# A nanobody against a Cro/CI family regulator: recognition residue by residue

The surface covered by this nanobody consists of short stretches of helix and the loops that follow them. It offers aromatic and aliphatic side chains, exposed backbone groups and a positively charged lysine. It belongs to the target, a Cro/CI family transcriptional regulator from Zooshikellaceae, of which the sequence shown may be a single domain.

Target sequence: MHINQAVEYFGNKISIAKALGISSASISKWGEKVPKLRAYQLQVITNGALKADSLILQNTNTKGLIKNERTITG

Starting nanobody: QVQLVESGGGLVQAGGTLKLSCAASGSISSLFNMAWYRQAPGKQRELVASIDDDDNTYYADSVKGRFTISKDNAENTLYLRMNSLKPEDTAVYYCKALSRSGYLYYPYWGQGTQVTVSS

Predicted complex (target, then binder):
């Protein structure tokens, strides 16, 4: 799960921290990916709307060349 | 259980100003936060701005300094004041409320309001 997916759902990192019962500082240390445990926790509290093993790039086809891993094949 | 009704969209010239409103009703005591999203034709819906129940705000980089999110708790209404509008801001704007029920966080969406910015 990319942090941007969680931010799109919860509105900001502070709201994610509140929902998980952790500090905002903890989220700032994650970098771009939600840690595995927290990704599954987010999947549970969103009733599956967020997927723990999902990787979605925002704006994926509008900026020309695609260089990044975009989707984890399941 | 939450109803959201957007208004204030329309056609405006570049450099102009619009103010969007979103009236919330129903089971509003459980609201966790509210936000504005937009979707341009052929693009994914994107977060524009959010405000939580502690008045913490967020803005997308593309709108910082131009857009202001606010709310009126007495009227249960969310606002988006959009200044210095650009053609790139043309989209359907959606109000979203995130509600907490037990351990679950559920989104409610409005119908959307069209904003068109002409050059």
């Amino acid at each position: 799960m990319h942090i941007n997916q969680a931010v799109e759902y919860f509105g900001n990192k502070i709201s994610i921290a509140k929902a998980l019962g952790i500090s905002s500082a903890s989220i700032s240390k994650w970098g771009e990916k939600v840690p595995k445990l927290r990704a599954y926790q987010l999947q549970v509290i969103t009733n599956g709307a967020l997927k723990a093993d999902s990787l979605i790039l925002q704006n994926t086809n509008t900026k020309g060349l695609i260089k990044n891993e975009r989707t984890i094949t399941g | 259980q939450v109803q959201l009704v957007e208004s204030g969209g329309g056609l405006v010239q570049a450099g102009g100003t619009l103010k969007l409103s979103c009236a919330a009703s129903g089971s509003i005591s459980s609201l966790f936060n509210m936000a504005w999203y937009r979707q341009a034709p052929g693009k994914q819906r994107e977060l524009v701005a959010s405000i939580d129940d502690d008045d913490n705000t967020y803005y997308a980089d593309s709108v910082k300094g131009r857009f202001t999110i606010s709310k009126d708790n007495a009227e249960n209404t969310l606002y988006l004041r959009m200044n210095s509008l650009k053609p790139e801001d043309t989209a359907v704007y959606y109000c979203k409320a995130l509600s907490r029920s037990g351990y679950l966080y559920y989104p409610y969406w409005g119908q959307g309001t069209q904003v068109t910015v002409s050059s």

All structures and binding outcomes here are computational predictions, and none comes from an assay. Residues are numbered sequentially along each chain, without an antibody numbering scheme.

In the starting model, the binder's CDR1 lies against target F10, S15 and K18, while CDR2 meets G11, N12, I14 and K18. CDR3 spans target Y9, F10 and A19 and reaches V44, I45 and N47. Framework residues Y37 and L47 of the binder form hydrogen bonds with target E8.

Each round tests a script-chosen replacement against the baseline, meaning the best design up to that point. The first baseline is the starting nanobody.

## Round 1: F32I

In the calculations, F32I in CDR1 appears to be neutral for binding. The binder's phenylalanine rests against target S15 and K18, whereas the shorter isoleucine makes no lasting contact. The salt bridge from binder D52 to K18 also disappears. These particular contacts seem dispensable in this setting, and the baseline keeps F32.

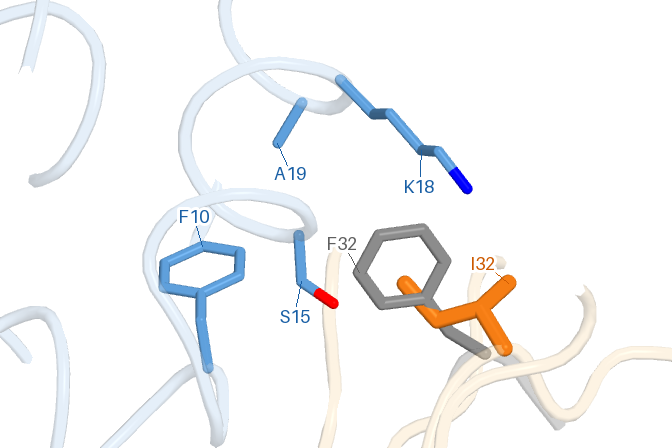
F32I beside target F10, S15, K18 and A19, with the old side chain in gray, the new one in orange and target residues in blue. Dashes in these pictures mark polar contacts in a single prediction; the description keeps to bonds found in a majority of the models.

## Round 2: K96Q

K96Q in CDR3 is a large predicted loss for binding. The binder's lysine donates a hydrogen bond to the backbone of target Y9; with glutamine, the complex cannot be modelled reliably. Glutamine can also donate hydrogen bonds, but it is shorter and uncharged, so lysine's reach or charge probably matters. K96 stays.

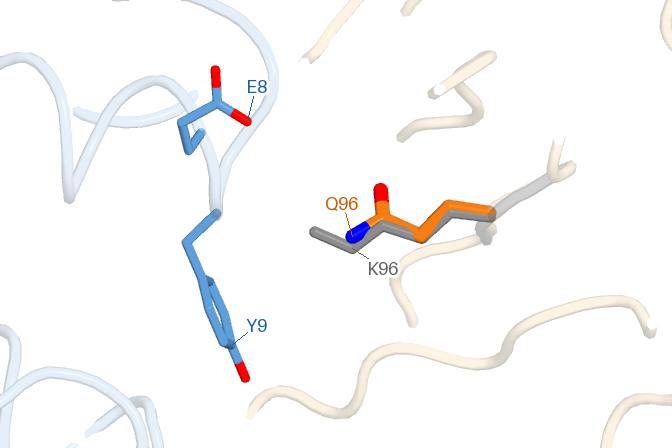
K96Q near target E8 and Y9, with the variant superimposed on the earlier design's pose.

## Round 3: N56R

Taken alone, the N56R variant is expected to bind about as tightly as the baseline. In the binder's CDR2, asparagine lies against target I14, which arginine only grazes. The longer, charged side chain finds no new partner, and the weakened contact seems to matter little. The replacement is not carried forward.

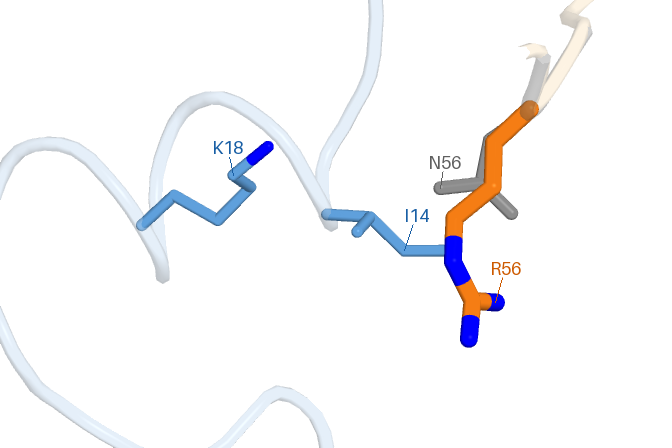
N56R shown with target I14 and K18.

## Round 4: Y103V

Bearing Y103V in CDR3, the binder has essentially unchanged predicted affinity. The tyrosine leans on target V44, while the small valine merely brushes I45. An aromatic ring at this edge of the interface therefore looks optional. The baseline retains Y103.

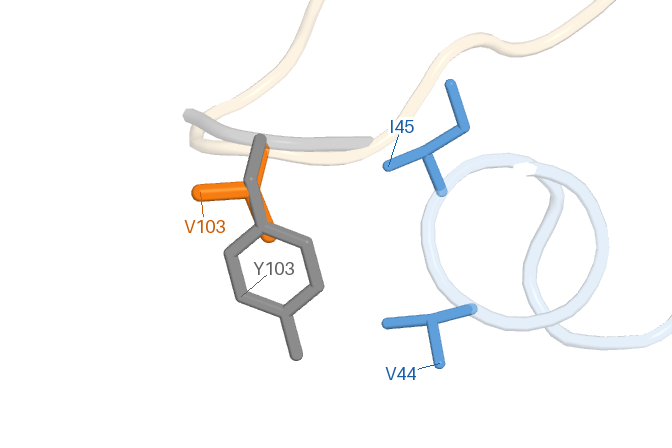
Y103V shown with target V44 and I45.

## Round 5: L98N

Against this target, the L98N variant is predicted to be a far worse binder than the baseline. This CDR3 leucine nestles against the aromatic target residues Y9 and F10, and the asparagine variant yields no dependable binding geometry. The side chains are similar in size, which points to polarity as the likely problem: an amide is costly to bury without hydrogen-bond partners. L98 is kept.

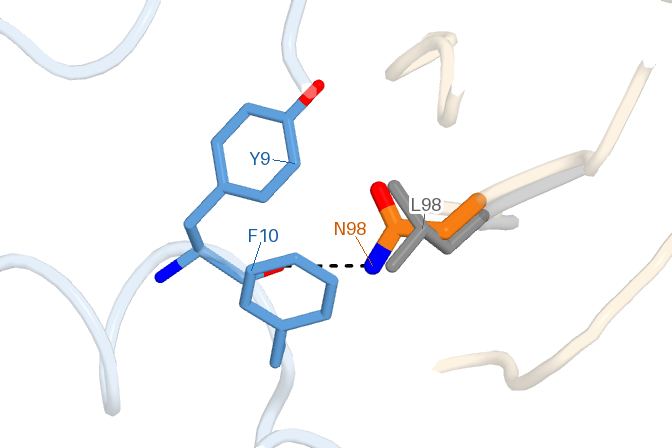
L98N shown with target Y9 and F10.

## Round 6: Y105I

According to the modelling, Y105I in CDR3 appears to compromise binding severely. The binder's tyrosine fits against target F10, A19 and I45, while its backbone forms hydrogen bonds with Y9 and the backbone of I45.

Isoleucine preserves the contacts with F10 and A19 and the backbone bond to I45. It loses the packing against I45 and the bond to Y9, and binder F32 loses touch with K18. Hydrophobicity alone seems insufficient: a shorter, branched side chain probably fills this site less well than a flat ring. Y105 remains.

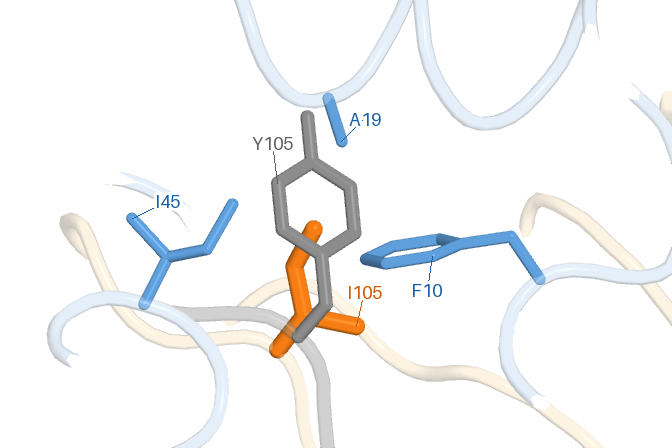
Y105I among target F10, A19 and I45, with the old binder superimposed on the new pose.

## Round 7: Y106W

Y106W in CDR3 is, by prediction, a non-event for binding. The binder's tyrosine only skims target Y9, and the larger tryptophan settles against N47. A new contact need not be a net gain, perhaps because accommodating the bulky ring offsets it. The baseline is unchanged.

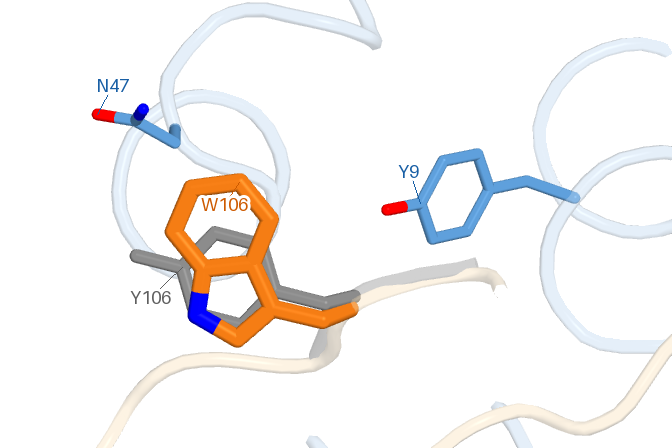
Y106W shown with target Y9 and N47.

## Round 8: N33H

On its own, N33H in CDR1 is predicted to make the binder hold less tightly than the baseline. Asparagine forms hydrogen bonds with target S15 and the backbone of F10. Histidine keeps both and also presses against F10 and G11, so the contacts do not explain the decline. The ring may be too bulky for a site that suits a compact amide. N33 stays.

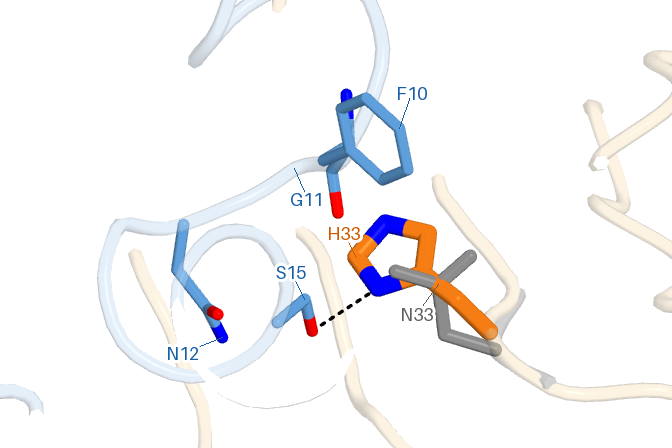
N33H shown with target F10, G11, N12 and S15.

## Round 9: L104P

With L104P in CDR3, the binder is expected to bind much less strongly. Leucine sits against target I45 and N47, whereas the proline variant cannot be placed on the target with confidence. Proline shortens the side chain and restricts the backbone, and it may distort the loop just where binder Y105 bonds to the target. The replacement is discarded.

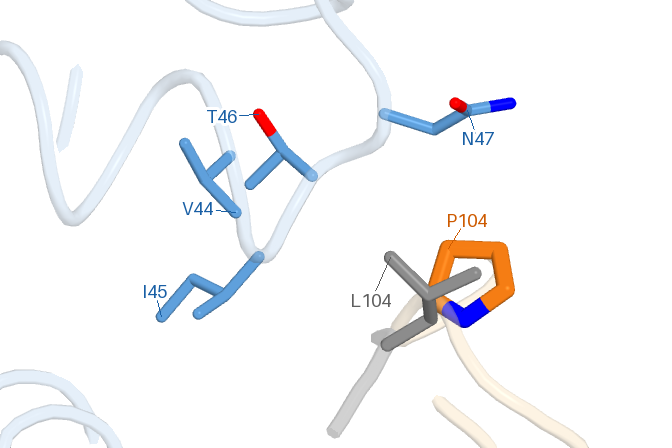
L104P near target V44, I45, T46 and N47, with the variant overlaid on the earlier design's pose.

## Round 10: L31I

The L31I variant, altered in CDR1, is a better predicted binder than the baseline. Neither leucine nor isoleucine maintains contact with the target, and the salt bridge from binder D53 to target K18 is lost, so the contacts do not account for the gain. Isoleucine branches closer to the backbone and might favor a useful loop conformation. L31I is carried forward into the new baseline.

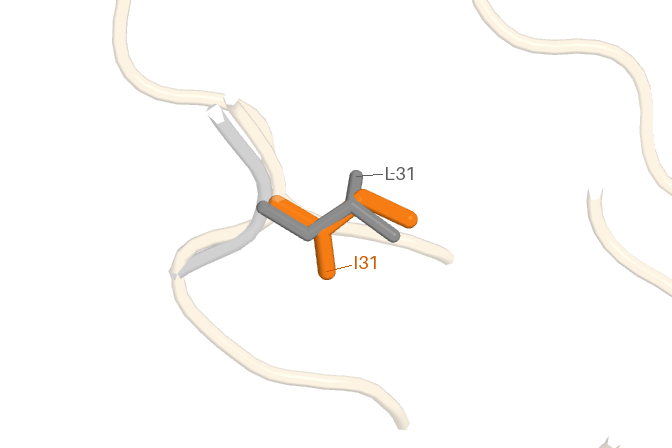
L31I, with the old binder overlaid on the new pose and no target residue near enough to be drawn.

## Round 11: F32S

In the calculations, F32S appears to weaken binding. Serine gives up the phenylalanine's contacts with target S15 and K18. Binder D53 regains its salt bridge to K18 and binder Y103 gains contact with I45, but these evidently do not compensate.

Isoleucine lost the same CDR1 contacts without a predicted penalty, although on an earlier baseline. Hydrophobic bulk here may therefore matter more than direct contact, perhaps by supporting the loop. F32 is retained.

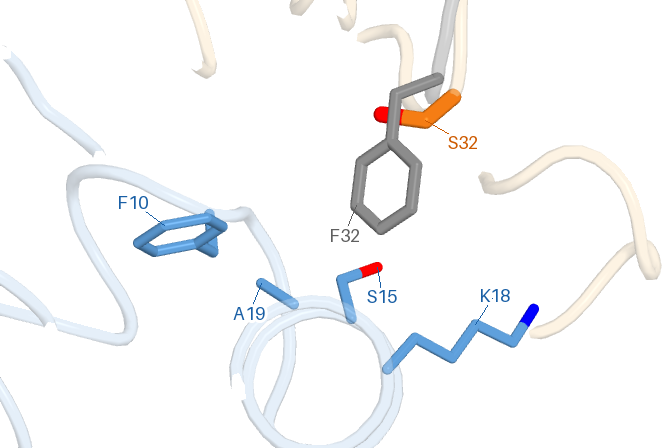
F32S shown with target F10, S15, K18 and A19.

## Round 12: L104R

L104R amounts to a predicted loss for binding. The leucine's packing against target I45 and N47 gives way to hydrogen bonds from arginine to N47 and the backbone of V44. Elsewhere in the binder, Y106 gains contact with N47 and Y103 parts from V44. Hydrogen bonds near the surface compete with water, and these probably do not repay the lost nonpolar fit. L104 stays.

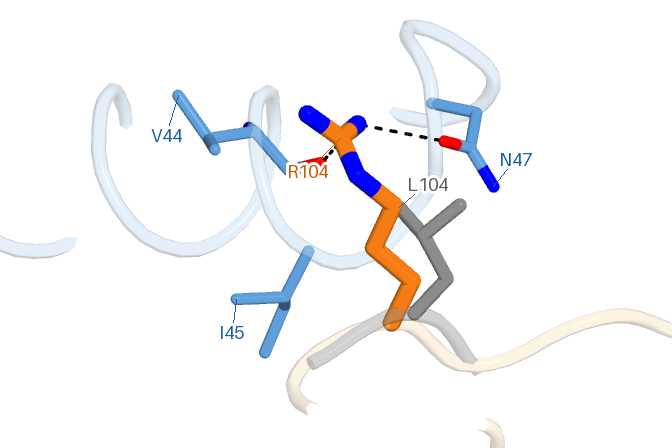
L104R shown with target V44, I45 and N47.

## Round 13: D52S

Taken alone, the D52S variant may well match the baseline in predicted affinity. This CDR2 aspartate forms a salt bridge with target K18, while serine only lightly meets S15 and K18. Binder D53, however, recovers its own bridge to the lysine, and D54 is still present. The neighboring acids seem able to stand in for one another. The baseline keeps D52.

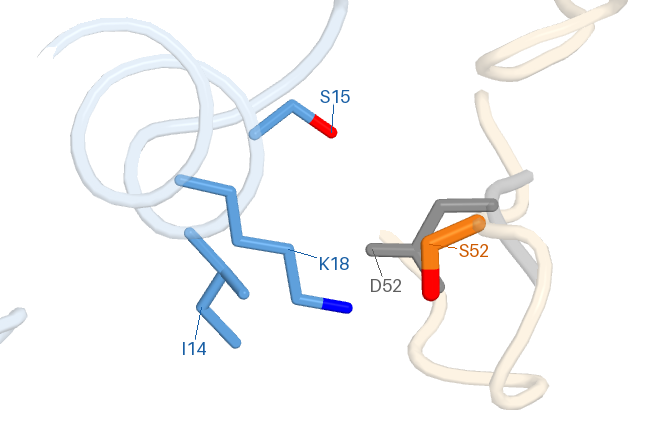
D52S shown with target I14, S15 and K18.

## Round 14: Y106L

Bearing Y106L, the binder is predicted to bind the target more strongly. Tyrosine makes only glancing contact with target Y9, and leucine is similarly light against Y9 and N47. Farther away, binder D53 re-forms its salt bridge with K18, but that also happens in variants with no predicted gain.

The contacts thus leave the improvement largely unexplained. Since tryptophan brought no benefit, a smaller aliphatic side chain may simply sit more comfortably in CDR3. Y106L joins L31I in the baseline.

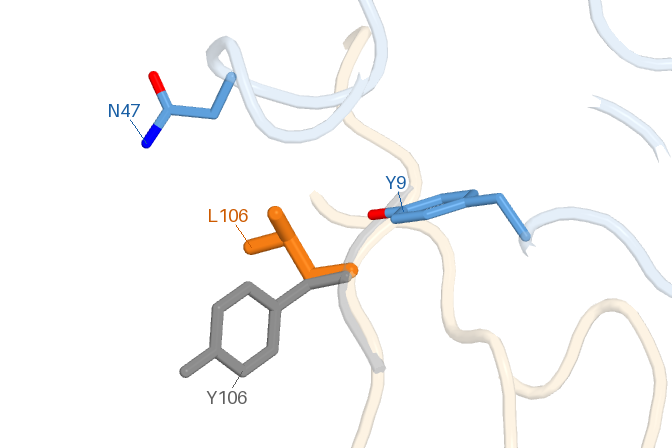
Y106L shown with target Y9 and N47.

## Round 15: L104F

For this target, the L104F variant is a worse predicted binder than the baseline. Phenylalanine keeps the leucine's contacts with target I45 and N47 and extends to V44, which binder Y103 no longer touches. That loss is an unlikely explanation by itself, since Y103V tolerated it. Together with proline and arginine, the result suggests that this site prefers leucine's particular size and shape. L104 is kept.

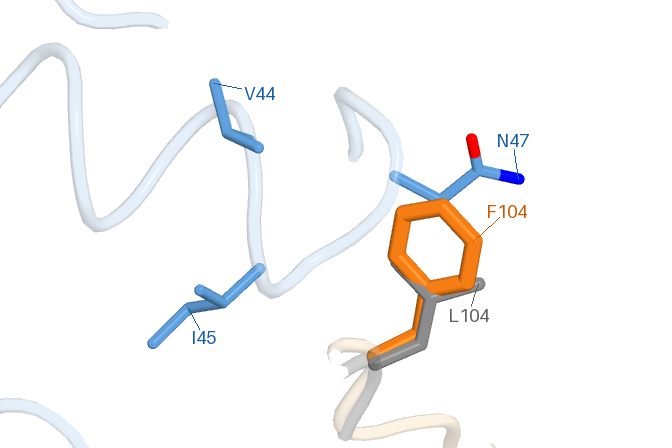
L104F shown with target V44, I45 and N47.

## Round 16: Y105F

According to the modelling, Y105F appears to leave binding about the same. Phenylalanine reproduces the tyrosine's packing against target F10, A19 and I45, along with the binder's backbone hydrogen bonds to Y9 and I45. Set beside Y105I, this indicates that the ring matters and the hydroxyl contributes little. The baseline continues with Y105.

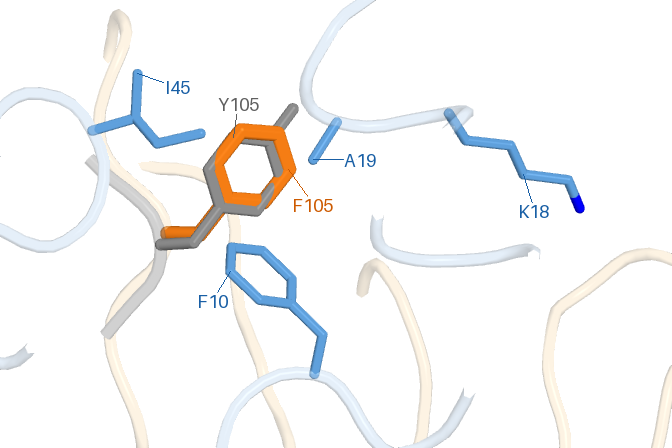
Y105F shown with target F10, K18, A19 and I45.

## Round 17: Y58S

Y58S in CDR2 is neither a gain nor a loss for predicted binding. In the current baseline, the tyrosine covers target V7 and N12; serine makes only faint contact with G11 and N12. Removing so large a side chain with so little effect suggests that its packing is peripheral. The replacement is not adopted.

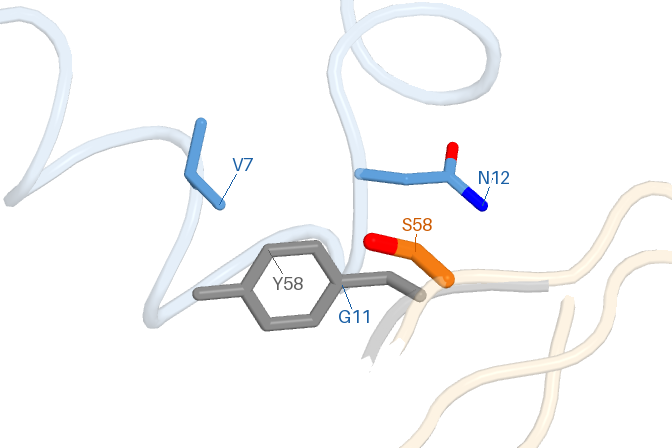
Y58S shown with target V7, G11 and N12.

## Round 18: Y58D

By itself, the Y58D variant is expected to bind about as tightly as the baseline. Aspartate stays against target N12 but gives up the tyrosine's contact with V7. Tolerance of both serine and a negative charge is consistent with a position that water can still reach. Y58 remains.

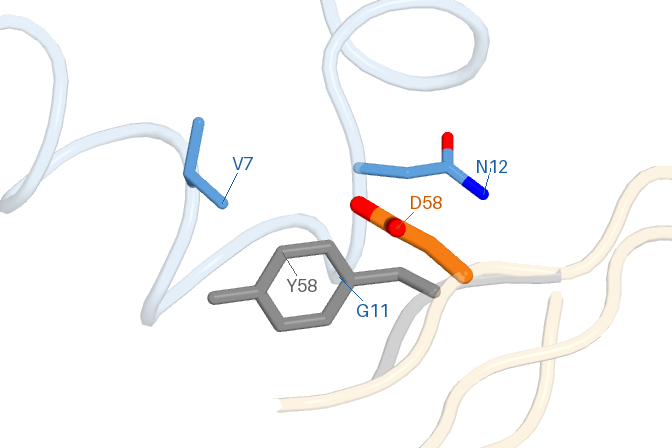
Y58D shown with target V7, G11 and N12.

## Round 19: Y103I

Carrying Y103I, the binder shows no clear change in computed binding strength. The tyrosine's contact with target V44 is reduced to a light touch of isoleucine on V44 and I45. As with valine, the ring seems unnecessary here, and the baseline stands.

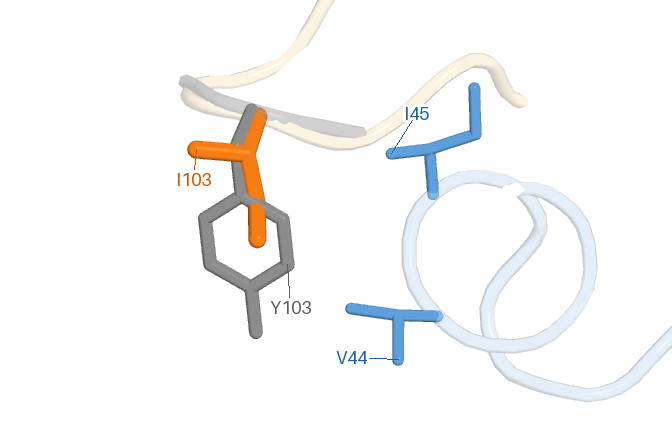
Y103I shown with target V44 and I45.

## The resulting design

The best design overall carries L31I and Y106L and is predicted to bind far better than the starting nanobody. Its interface is modelled with confidence and preserves the original contacts. Neither replacement makes substantial contact with the target, so both may act indirectly through their loops.

Final nanobody: QVQLVESGGGLVQAGGTLKLSCAASGSISSIFNMAWYRQAPGKQRELVASIDDDDNTYYADSVKGRFTISKDNAENTLYLRMNSLKPEDTAVYYCKALSRSGYLYLPYWGQGTQVTVSS

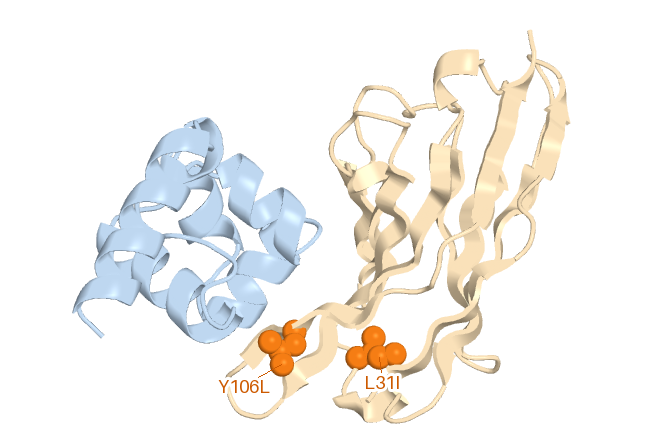
The whole final complex, with the target in pale blue, the binder in pale orange and the side chains that differ from the start as orange spheres.

## What this target wants from a binder

The predictions favor an interface centered on CDR3. Binder position 96 calls for lysine reaching the backbone of target Y9, and position 98 for a nonpolar side chain such as leucine against Y9 and F10. Position 104 prefers leucine beside target I45 and N47. Position 105 needs an aromatic ring, tyrosine or phenylalanine, among target F10, A19 and I45, with its backbone hydrogen bonds intact.

In the binder's CDR1, they favor compact asparagine at 33, hydrophobic bulk at 32 and isoleucine at 31. At CDR3 position 106, leucine fares better than tyrosine or tryptophan. The CDR2 aspartates complement target K18, though D52 can be spared while its neighbors remain. Binder positions 56, 58 and 103 tolerate the replacements tried, and the framework contacts are untested.

The predictions argue against glutamine at binder position 96, asparagine at 98, isoleucine at 105, histidine at 33, serine at 32, and proline, arginine or phenylalanine at 104. They also caution against choosing a side chain merely because it adds contacts: on this surface, fit appears to matter more.